The target is the cation efflux system protein of Enterobacteriaceae, possibly a single domain of it.

Target sequence: MCRLALPGFIDKVYPLTVGDKVQKGTPLLDLTIPDWVEAQSEYLLLRETGGTATQTEGILERLRLAGMPEADIRRLIATQKIQTRFTLKAPNWMA

Starting antibody Fv, with each chain numbered sequentially: VH: QVQLQQWGAGLLKPSETLSLTCAVYGGPIHNYAWSWIRQPPGKGLEWIGEIVTSSIKNYNPSLKSRVTISVDTSKNQFSLKLSSVTAADTAVYYCARITDNGNSLNFTNWGQGTLVTVSS VL: DVVMTQSPLSLPVTPGEPASISCRSSQSALDDDGKNLLDWYLQKPGQSPQLLIYLASNRASGVPDRFSGSGSGTDFTLKISRVEAEDVGVYYCMQLLDDRYTFGQGTKVEIK

In silico complex, binder last:
Amino acid sequence: MCRLALPGFIDKVYPLTVGDKVQKGTPLLDLTIPDWVEAQSEYLLLRETGGTATQTEGILERLRLAGMPEADIRRLIATQKIQTRFTLKAPNWMA
Amino acid sequence: QVQLQQWGAGLLKPSETLSLTCAVYGGPIHNYAWSWIRQPPGKGLEWIGEIVTSSIKNYNPSLKSRVTISVDTSKNQFSLKLSSVTAADTAVYYCARITDNGNSLNFTNWGQGTLVTVSS
Amino acid sequence: DVVMTQSPLSLPVTPGEPASISCRSSQSALDDDGKNLLDWYLQKPGQSPQLLIYLASNRASGVPDRFSGSGSGTDFTLKISRVEAEDVGVYYCMQLLDDRYTFGQGTKVEIK
């Protein structure tokens, strides 16, 4: 069970049947984490209004340390789109 | 228009550390992702790695133990270090910017390339 | 590991004629949204690579419409409807999978 660093909601639990093989990347859970959404909005506003590297990376580092996946932080930076729902997927060790 | 200019030592001996710098013009370096790609003479392109923030980096697994990519936001520059070089590391090295096109991530701006030769 | 295989590796062409380059991946390029994370790049002689096609079929800004991309999953094709002298160079497919970029070995297009 993945431990959340901040309060969140489980929106969906993906069904697995007895005997199914769990491959890397198999969806396990969909989550909503309001504090992550709020921090992303803060980051984008600061970025848009000319925030310094220290200010913007500080928010991103807070998200990383709170457990937001680095791939989603990469997508936030590259696309400038807020990620509002996270699908927790099976890691290698469950395959 | 974002432009990349790169430099570094072009001739190394085996076991030395390759060190290249890429300067970013026409936009800030923070809030973007940056990459290094190399091309051995007469051969194809190989992705080396990327830096997204000072704490978020992704490296090609084949090179990961020898690669460090760093950013210096005060100079608007990012850099590549590749330790313990051999003749197999002889290549033209490119820096590149990673941007979004329809949720794909692409190398849209490239530096001019730097030939690094490792003597045999 | 992803292996990208291009065919042919060398493609001599006559100006005005069509050209076709194949790219095959050992793993599907489809993402969770059903988009193919497959690019094509051109490296003209003495130049840095440039993006031609993204998401398998979309032309990058400024790319002439004689270039087209198609395919899905593991099999992709780049076509040039009428080759021009300026189209010479090495063409690379590239796949983004699991935050890793893998290039094909390249196809050298040259005037015969």
């Amino acid at each position: 069970m993945c431990r959340l660093a901040l309060p969140g909601f489980i929106d969906k639990v993906y069904p697995l049947t007895v005997g199914d093989k769990v491959q890397k990347g198999t969806p396990l859970l969909d989550l909503t984490i309001p504090d992550w959404v709020e921090a992303q909005s803060e980051y984008l506003l600061l970025r848009e209004t000319g925030g310094t590297a220290t200010q913007t990376e500080g928010i991103l580092e807070r998200l990383r340390l709170a457990g937001m996946p680095e791939a989603d932080i990469r997508r936030l930076i590259a696309t400038q789109k807020i990620q509002t729902r996270f699908t927790l997927k099976a890691p290698n060790w469950m395959a | 228009q974002v432009q990349l200019q790169q430099w570094g030592a072009g001739l190394l001996k085996p076991s030395e550390t390759l060190s290249l710098t890429c300067a970013v013009y026409g936009g800030p370096i923070h809030n973007y992702a940056w990459s290094w790609i190399r091309q051995p003479p007469g051969k194809g392109l190989e992705w080396i790695g990327e830096i997204v923030t000072s704490s978020i980096k992704n490296y090609n697994p084949s090179l990961k133990s020898r690669v460090t990519i760093s950013v210096d936001t005060s100079k608007n520059q990012f850099s590549l270090k590749l330790s313990s070089v051999t003749a197999a590391d002889t290549a033209v090295y490119y820096c590149a910017r990673i941007t979004d096109n329809g949720n794909s991530l692409n190398f849209t701006n490239w530096g001019q390339g730097t030939l690094v030769t490792v003597s045999s | 590991d992803v292996v990208m295989t291009q065919s042919p590796l060398s493609l001599p062409v006559t100006p005005g004629e069509p050209a076709s380059i194949s790219c095959r991946s050992s793993q599907s390029a489809l993402d969770d949204d059903g988009k193919n994370l497959l690019d094509w790049y051109l490296q003209k002689p003495g130049q840095s690579p440039q993006l031609l096609i993204y998401l398998a079929s979309n032309r990058a800004s400024g790319v002439p419409d004689r270039f087209s991309g198609s395919g899905s999953g593991t099999d992709f094709t780049l076509k040039i409807s009428r080759v021009e002298a300026e189209d010479v160079g090495v063409y690379y497919c590239m796949q983004l999978l699991d935050d890793r970029y893998t290039f094909g070995q390249g196809t050298k297009v040259e005037i015969k």

All structures and outcomes here are computed predictions, and none has been tested in the laboratory.

The substitution N58H, in heavy CDR-H2, increases predicted affinity. Asn58 only grazes target Arg74, whereas histidine hydrogen-bonds to Glu70 on the same helix, a new polar link that may explain the gain. Contacts also shift elsewhere: heavy Leu105 now rests against target Arg74 and heavy Asp100 against Ala78, while heavy Asn31 loses its hydrogen bonds to Tyr43 and Thr56. This variant becomes the working design.

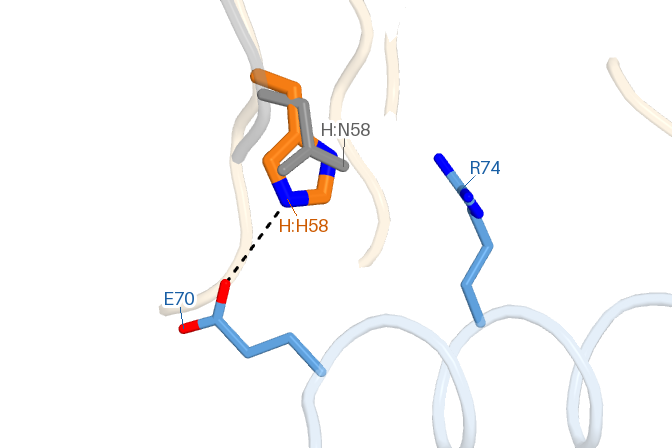
Heavy N58H beside target Glu70 and Arg74, with the old side chain in gray, the new one in orange and target residues in blue. The close-ups each come from a single predicted structure, whose polar contacts are dashed; some don't hold up in repeat predictions, and the text doesn't count them.

Light D33K, in CDR-L1, is expected to hurt. Asp33 lies at the edge of contact with target Arg85, a loop residue, and lysine finds no lasting partner. A positive charge is plausibly less welcome near that arginine, even though heavy Asn31 regains its bond to target Tyr43. Asp33 stays.

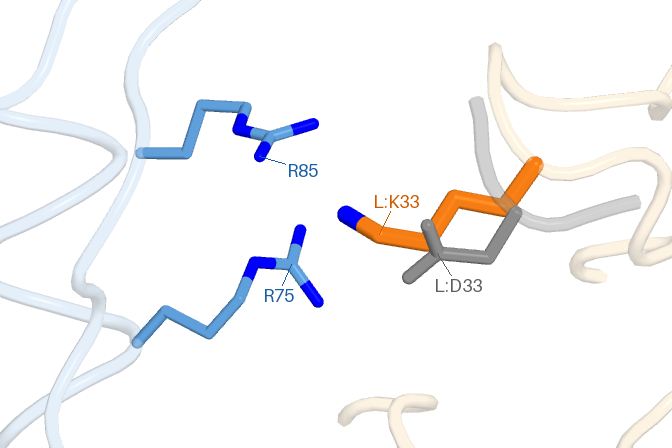
Light D33K with target Arg75 and Arg85.

With light D99N, in CDR-L3, the antibody is predicted to bind better. The aspartate forms a salt bridge with target Arg74, and the neutral amide keeps that partner through a hydrogen bond. These contacts alone do not explain why giving up the charge should help. Asn99 joins the working design.

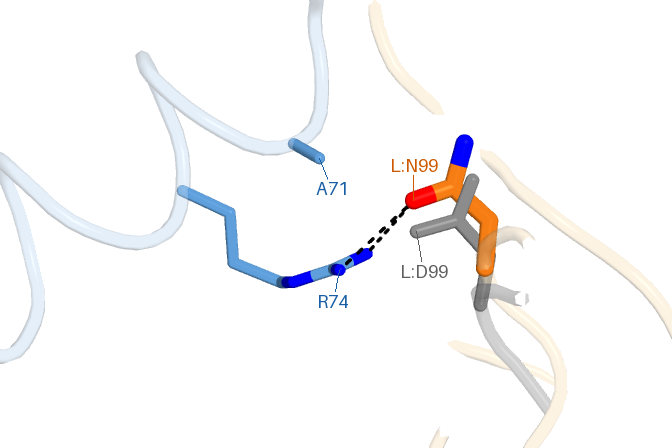
Light D99N with target Ala71 and Arg74.

Heavy Y32E and A33L, made together in CDR-H1, increase predicted affinity. Position 32 stays on the fringe of target Arg47 and Ile77 with either side chain. At position 33, alanine scarcely reaches target Ile77, but leucine packs against both Ile77 and Arg74. Heavy Asn31 also recovers its bonds to target Tyr43 and Thr56, while a few packing contacts elsewhere lapse. Better nonpolar filling against the helix is a reasonable explanation, although the two effects cannot be separated. Both substitutions are carried forward.

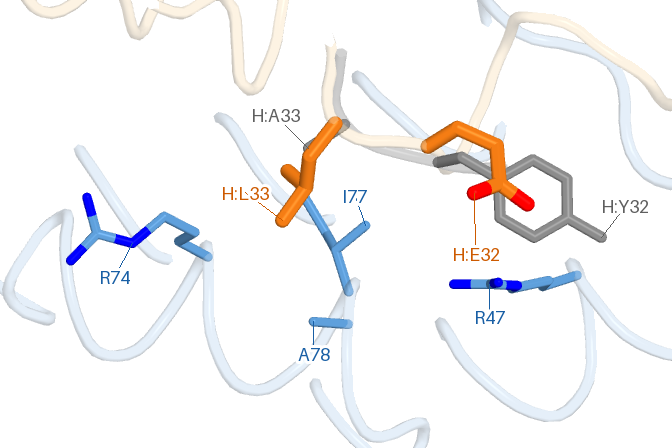
Heavy Y32E and A33L with target Arg47, Arg74, Ile77 and Ala78.

Pairing heavy H30I in CDR-H1 with V52Y in CDR-H2 lowers predicted affinity sharply. Isoleucine lies against target Ala53, as histidine does. Val52 packs against target Arg74, and tyrosine adds a hydrogen bond to it and extends to Ile77. The added contacts give no hint of the loss. The ring may crowd a helix face already occupied by heavy Leu33, but either substitution could be responsible, and neither is kept.

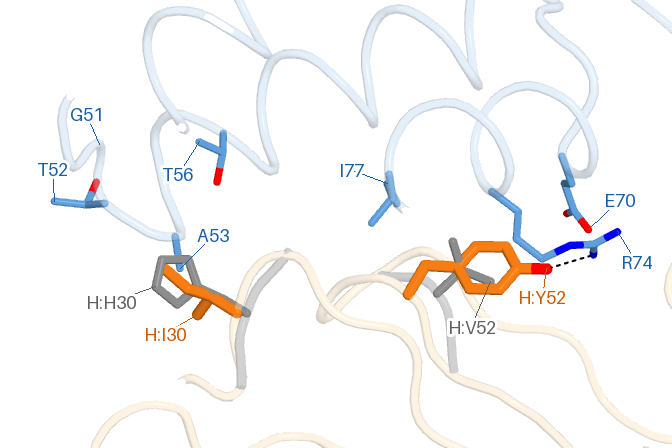
Heavy H30I and V52Y with target Ala53, Arg74, Ile77 and nearby residues.

The variant carrying heavy H30T and L33D is predicted to bind far worse. His30 ordinarily touches target Ala53, and Leu33 covers Arg74 and Ile77, but the variant cannot be placed reliably on the target, so its contacts are unknown. A carboxylate would be a poor replacement for leucine against an isoleucine, though the threonine may share the blame. The working design is unchanged.

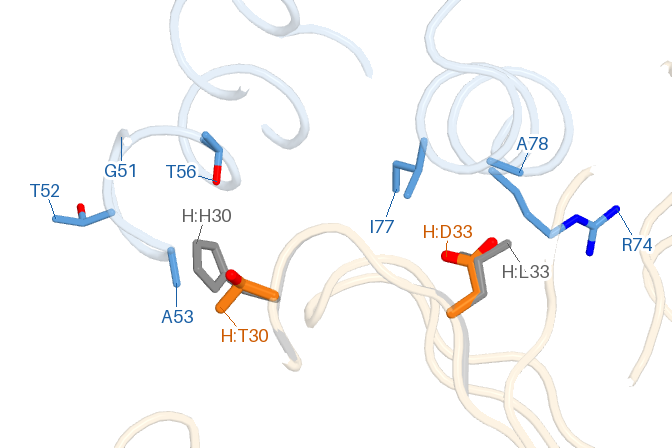
Heavy H30T and L33D, overlaid on the earlier design's pose, with target Ala53, Arg74, Ile77 and their neighbors.

Heavy T53H in CDR-H2, combined with N103D in CDR-H3, is expected to hurt greatly. Thr53 packs against target Glu57 and Leu60, and histidine retains this while hydrogen-bonding to Thr56 and Glu57. Asn103 merely brushes target Arg75 and Thr79, whereas aspartate forms a salt bridge with Lys81. The contacts look favorable and leave the loss unexplained, a reminder that new polar bonds must repay the cost of shedding water. Both substitutions are dropped.

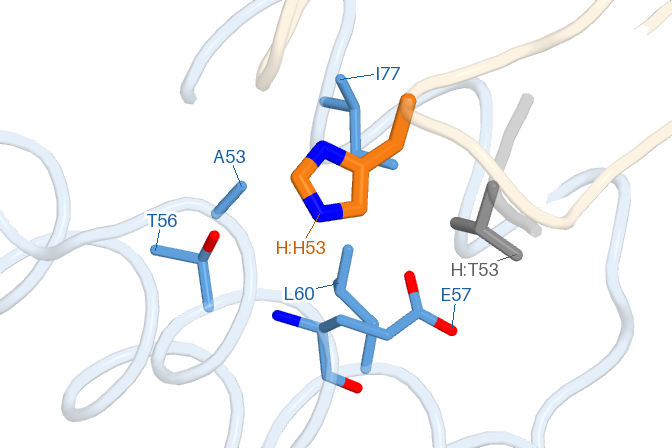
Heavy T53H with target Ala53, Thr56, Glu57, Leu60 and Ile77.

Predicted affinity decreases with heavy V52F alone. Valine contacts target Arg74, while phenylalanine spreads across Arg74 and Ile77, and heavy His58 picks up a bond to Arg74. Both aromatic variants at position 52 thus touch more of the target yet score as weaker predicted binders, which suggests that the space suits a compact side chain. Val52 is retained.

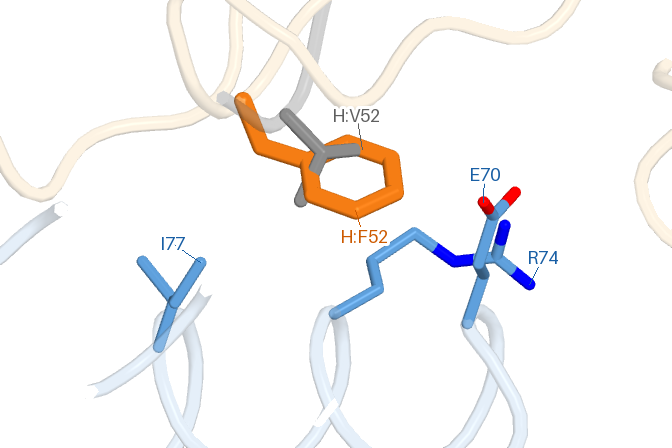
Heavy V52F with target Glu70, Arg74 and Ile77.

A large fall in predicted affinity follows heavy E32D in CDR-H1 with I56Y in CDR-H2. Glu32 is peripheral, but Ile56 nestles among target Arg64, Glu70 and Ile73, where it can meet the isoleucine and the aliphatic stems of the charged residues. The variant yields no trustworthy arrangement of the complex. Tyrosine may be too large for that niche, although it is not tested alone, and the pair is discarded.

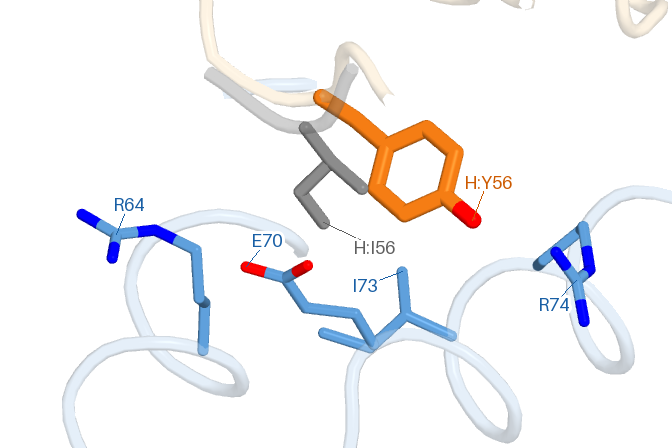
Heavy I56Y, overlaid on the earlier design's pose, with target Arg64, Glu70, Ile73 and Arg74.

Heavy S55E, in CDR-H2, leaves predicted affinity about the same. Serine hydrogen-bonds to target Glu61, while glutamate lies against it, bringing like charges together. The lack of a clear penalty suggests an accommodating, perhaps solvent-exposed, position. Ser55 stays.

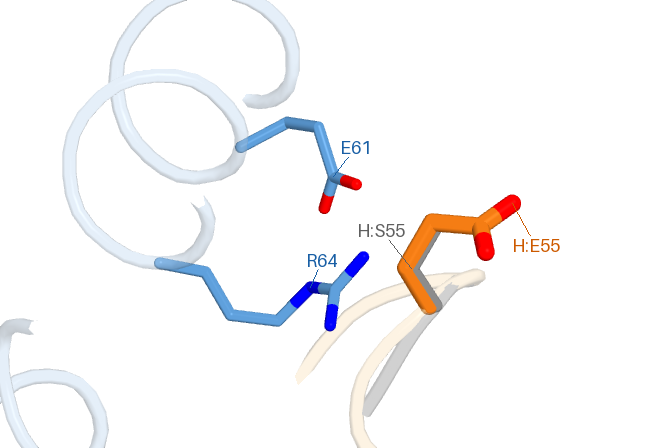
Heavy S55E with target Glu61 and Arg64.

Light D32Y, in CDR-L1, is expected neither to help nor to hurt. It trades a salt bridge with Lys89, on a target strand, for packing against target Pro27. The two may be of similar value, or both may matter little, and the working design keeps Asp32.

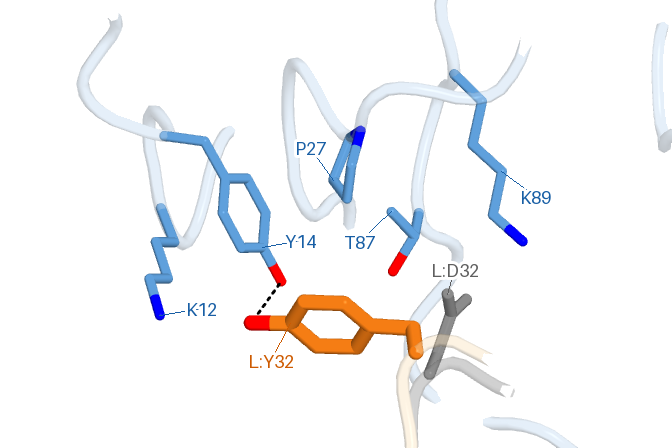
Light D32Y with target Pro27, Lys89 and surrounding residues.

With heavy D100S, in CDR-H3, the antibody is predicted to bind about as well as before. Aspartate rests against target Ala78 and Thr79. Serine keeps the Ala78 contact and hydrogen-bonds to its backbone, so a negative charge appears unnecessary here. The substitution is not adopted.

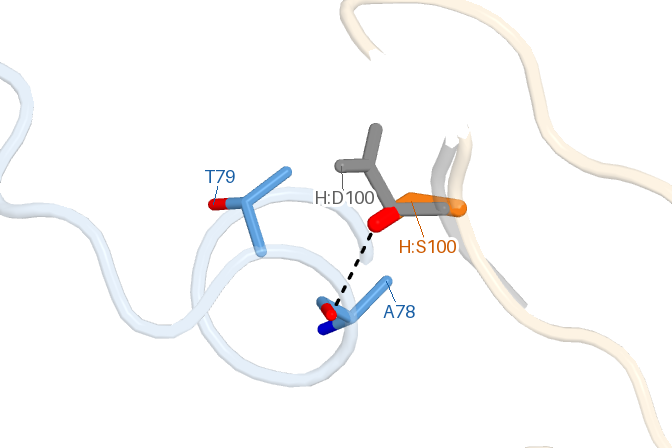
Heavy D100S with target Ala78 and Thr79.

Heavy S55L makes no appreciable difference to predicted affinity. Leucine replaces the hydrogen bond to target Glu61 with packing, and heavy Thr53 loses touch with target Leu60. Since serine, glutamate and leucine fare alike, that hydrogen bond probably contributes little. Serine remains.

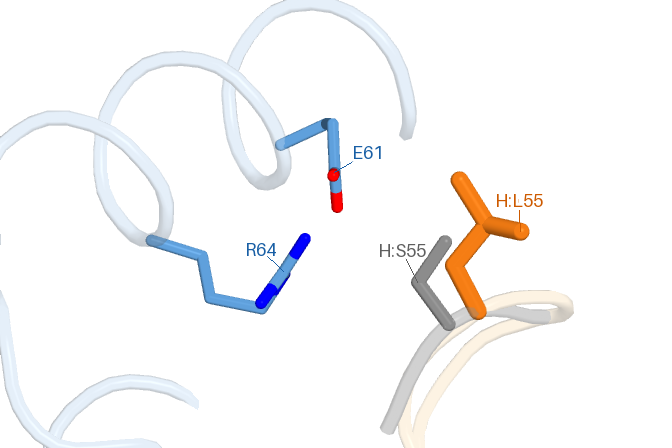
Heavy S55L with target Glu61 and Arg64.

Heavy S54E together with I56Y, both in CDR-H2, is predicted to bind much worse. In the working design, Ser54 hydrogen-bonds to target Glu57 through side chain and backbone, and Ile56 sits against Arg64, Glu70 and Ile73. The variant's placement is too uncertain to assign new contacts. Glutamate could repel Glu57, but both variants containing Tyr56 lose a dependable pose, which casts suspicion on the tyrosine. Neither substitution is kept.

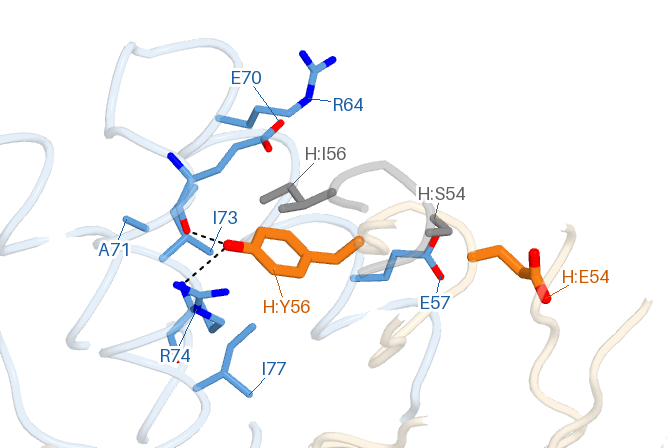
Heavy S54E and I56Y with target Glu57, Arg64, Glu70, Ile73 and nearby residues.

Predicted affinity holds steady with light D32G. Glycine gives up the salt bridge to target Lys89 and makes no stable contact in its place. Taken with the tyrosine variant, this implies that the bridge is dispensable, as exposed ion pairs often are. Asp32 is left in place.

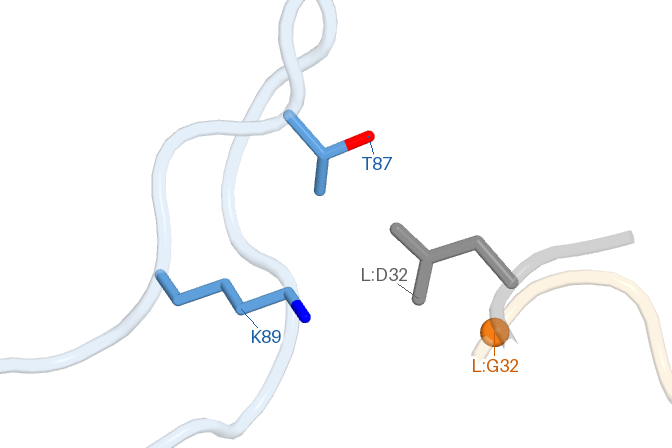
Light D32G with target Thr87 and Lys89.

Heavy S54H is expected to have little effect. The serine hydroxyl's bond to target Glu57 disappears, while the backbone hydrogen bond survives. If this position helps hold the loop on the target, it probably does so through the main chain. The working design keeps Ser54.

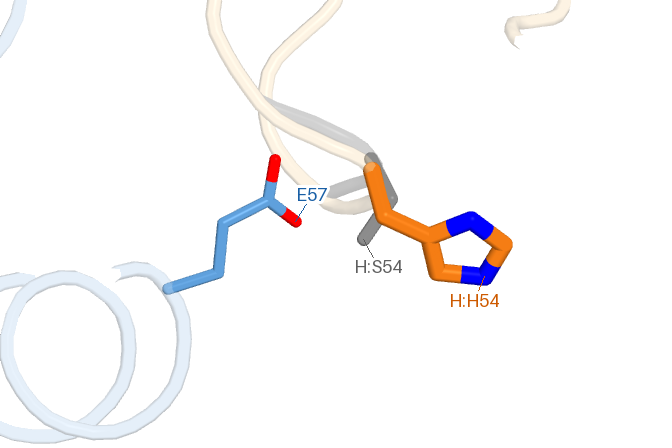
Heavy S54H with target Glu57.

The reversion light N99D leaves predicted affinity essentially unchanged. The hydrogen bond to target Arg74 becomes a salt bridge again, but the carboxylate also sits near target Glu70, and heavy Thr53 loses its packing against Glu57. Attraction and repulsion may roughly cancel. The earlier advantage of asparagine is therefore not reproduced in this background, and Asn99 stays without being clearly superior.

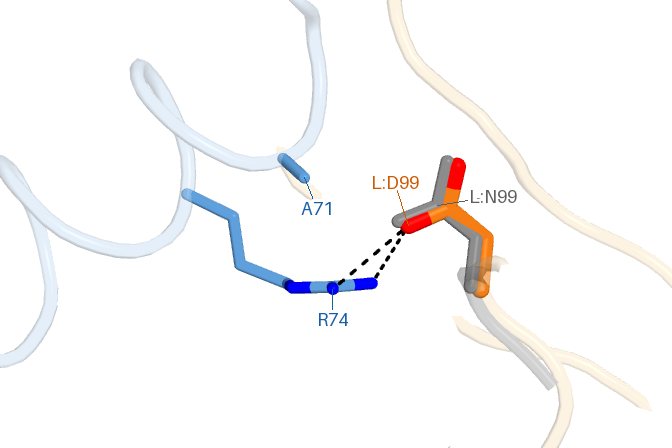
Light N99D with target Ala71 and Arg74.

Heavy L33G causes a steep drop in predicted affinity. It removes the side chain that packs against target Arg74 and Ile77, and no credible pose remains. Made alone, this substitution shows that the prediction depends on position 33, probably through nonpolar packing, though glycine may also loosen the loop. Leu33 is retained.

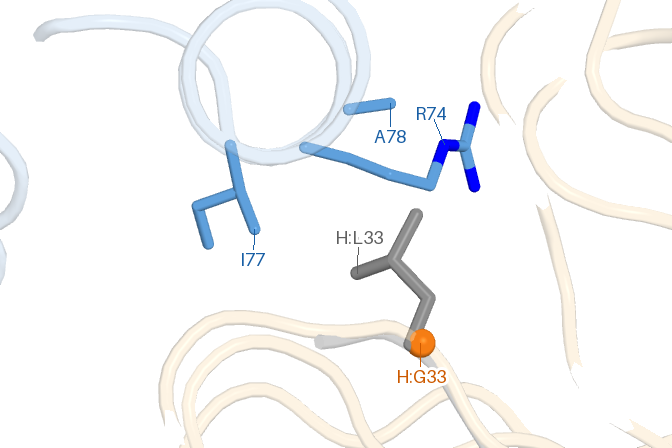
Heavy L33G, overlaid on the earlier design's pose, with target Arg74, Ile77 and Ala78.

The best design overall carries heavy Y32E, A33L and N58H with light D99N. It is predicted to bind far better than the starting antibody, and its interface is modelled with confidence.

Final sequences: VH: QVQLQQWGAGLLKPSETLSLTCAVYGGPIHNELWSWIRQPPGKGLEWIGEIVTSSIKHYNPSLKSRVTISVDTSKNQFSLKLSSVTAADTAVYYCARITDNGNSLNFTNWGQGTLVTVSS VL: DVVMTQSPLSLPVTPGEPASISCRSSQSALDDDGKNLLDWYLQKPGQSPQLLIYLASNRASGVPDRFSGSGSGTDFTLKISRVEAEDVGVYYCMQLLDNRYTFGQGTKVEIK

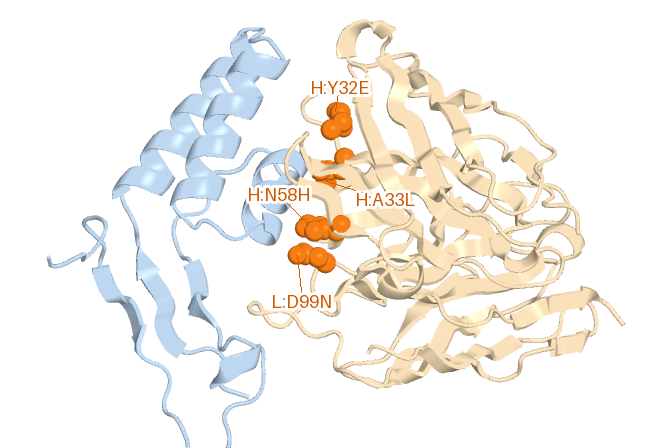
The final complex, with the target in pale blue, the antibody in pale orange and side chains that differ from the start as orange spheres.

The predictions favor a binder that fits closely against the target helix bearing Glu70, Ile73, Arg74 and Ile77. They favor aliphatic side chains on this face: leucine at heavy 33, a compact valine at heavy 52 and isoleucine at heavy 56. Around them, histidine at heavy 58 bonds to target Glu70, while heavy Glu50 and either asparagine or aspartate at light 99 engage Arg74. Heavy Asn31 and Thr53 extend the modelled interface to target Tyr43, Arg47, Thr56, Glu57 and Leu60, although neither is varied alone.

Heavy 54, 55 and 100 and light 32 accept the single substitutions tried, with no predicted gain. The predictions disfavor glycine at heavy 33, an aromatic ring at heavy 52 and lysine at light 33. On the weaker evidence of paired substitutions, they also disfavor aspartate at heavy 33, tyrosine at heavy 56, and His53 combined with Asp103 in the heavy chain. On this surface, a well-fitting side chain appears to be worth more than added contacts.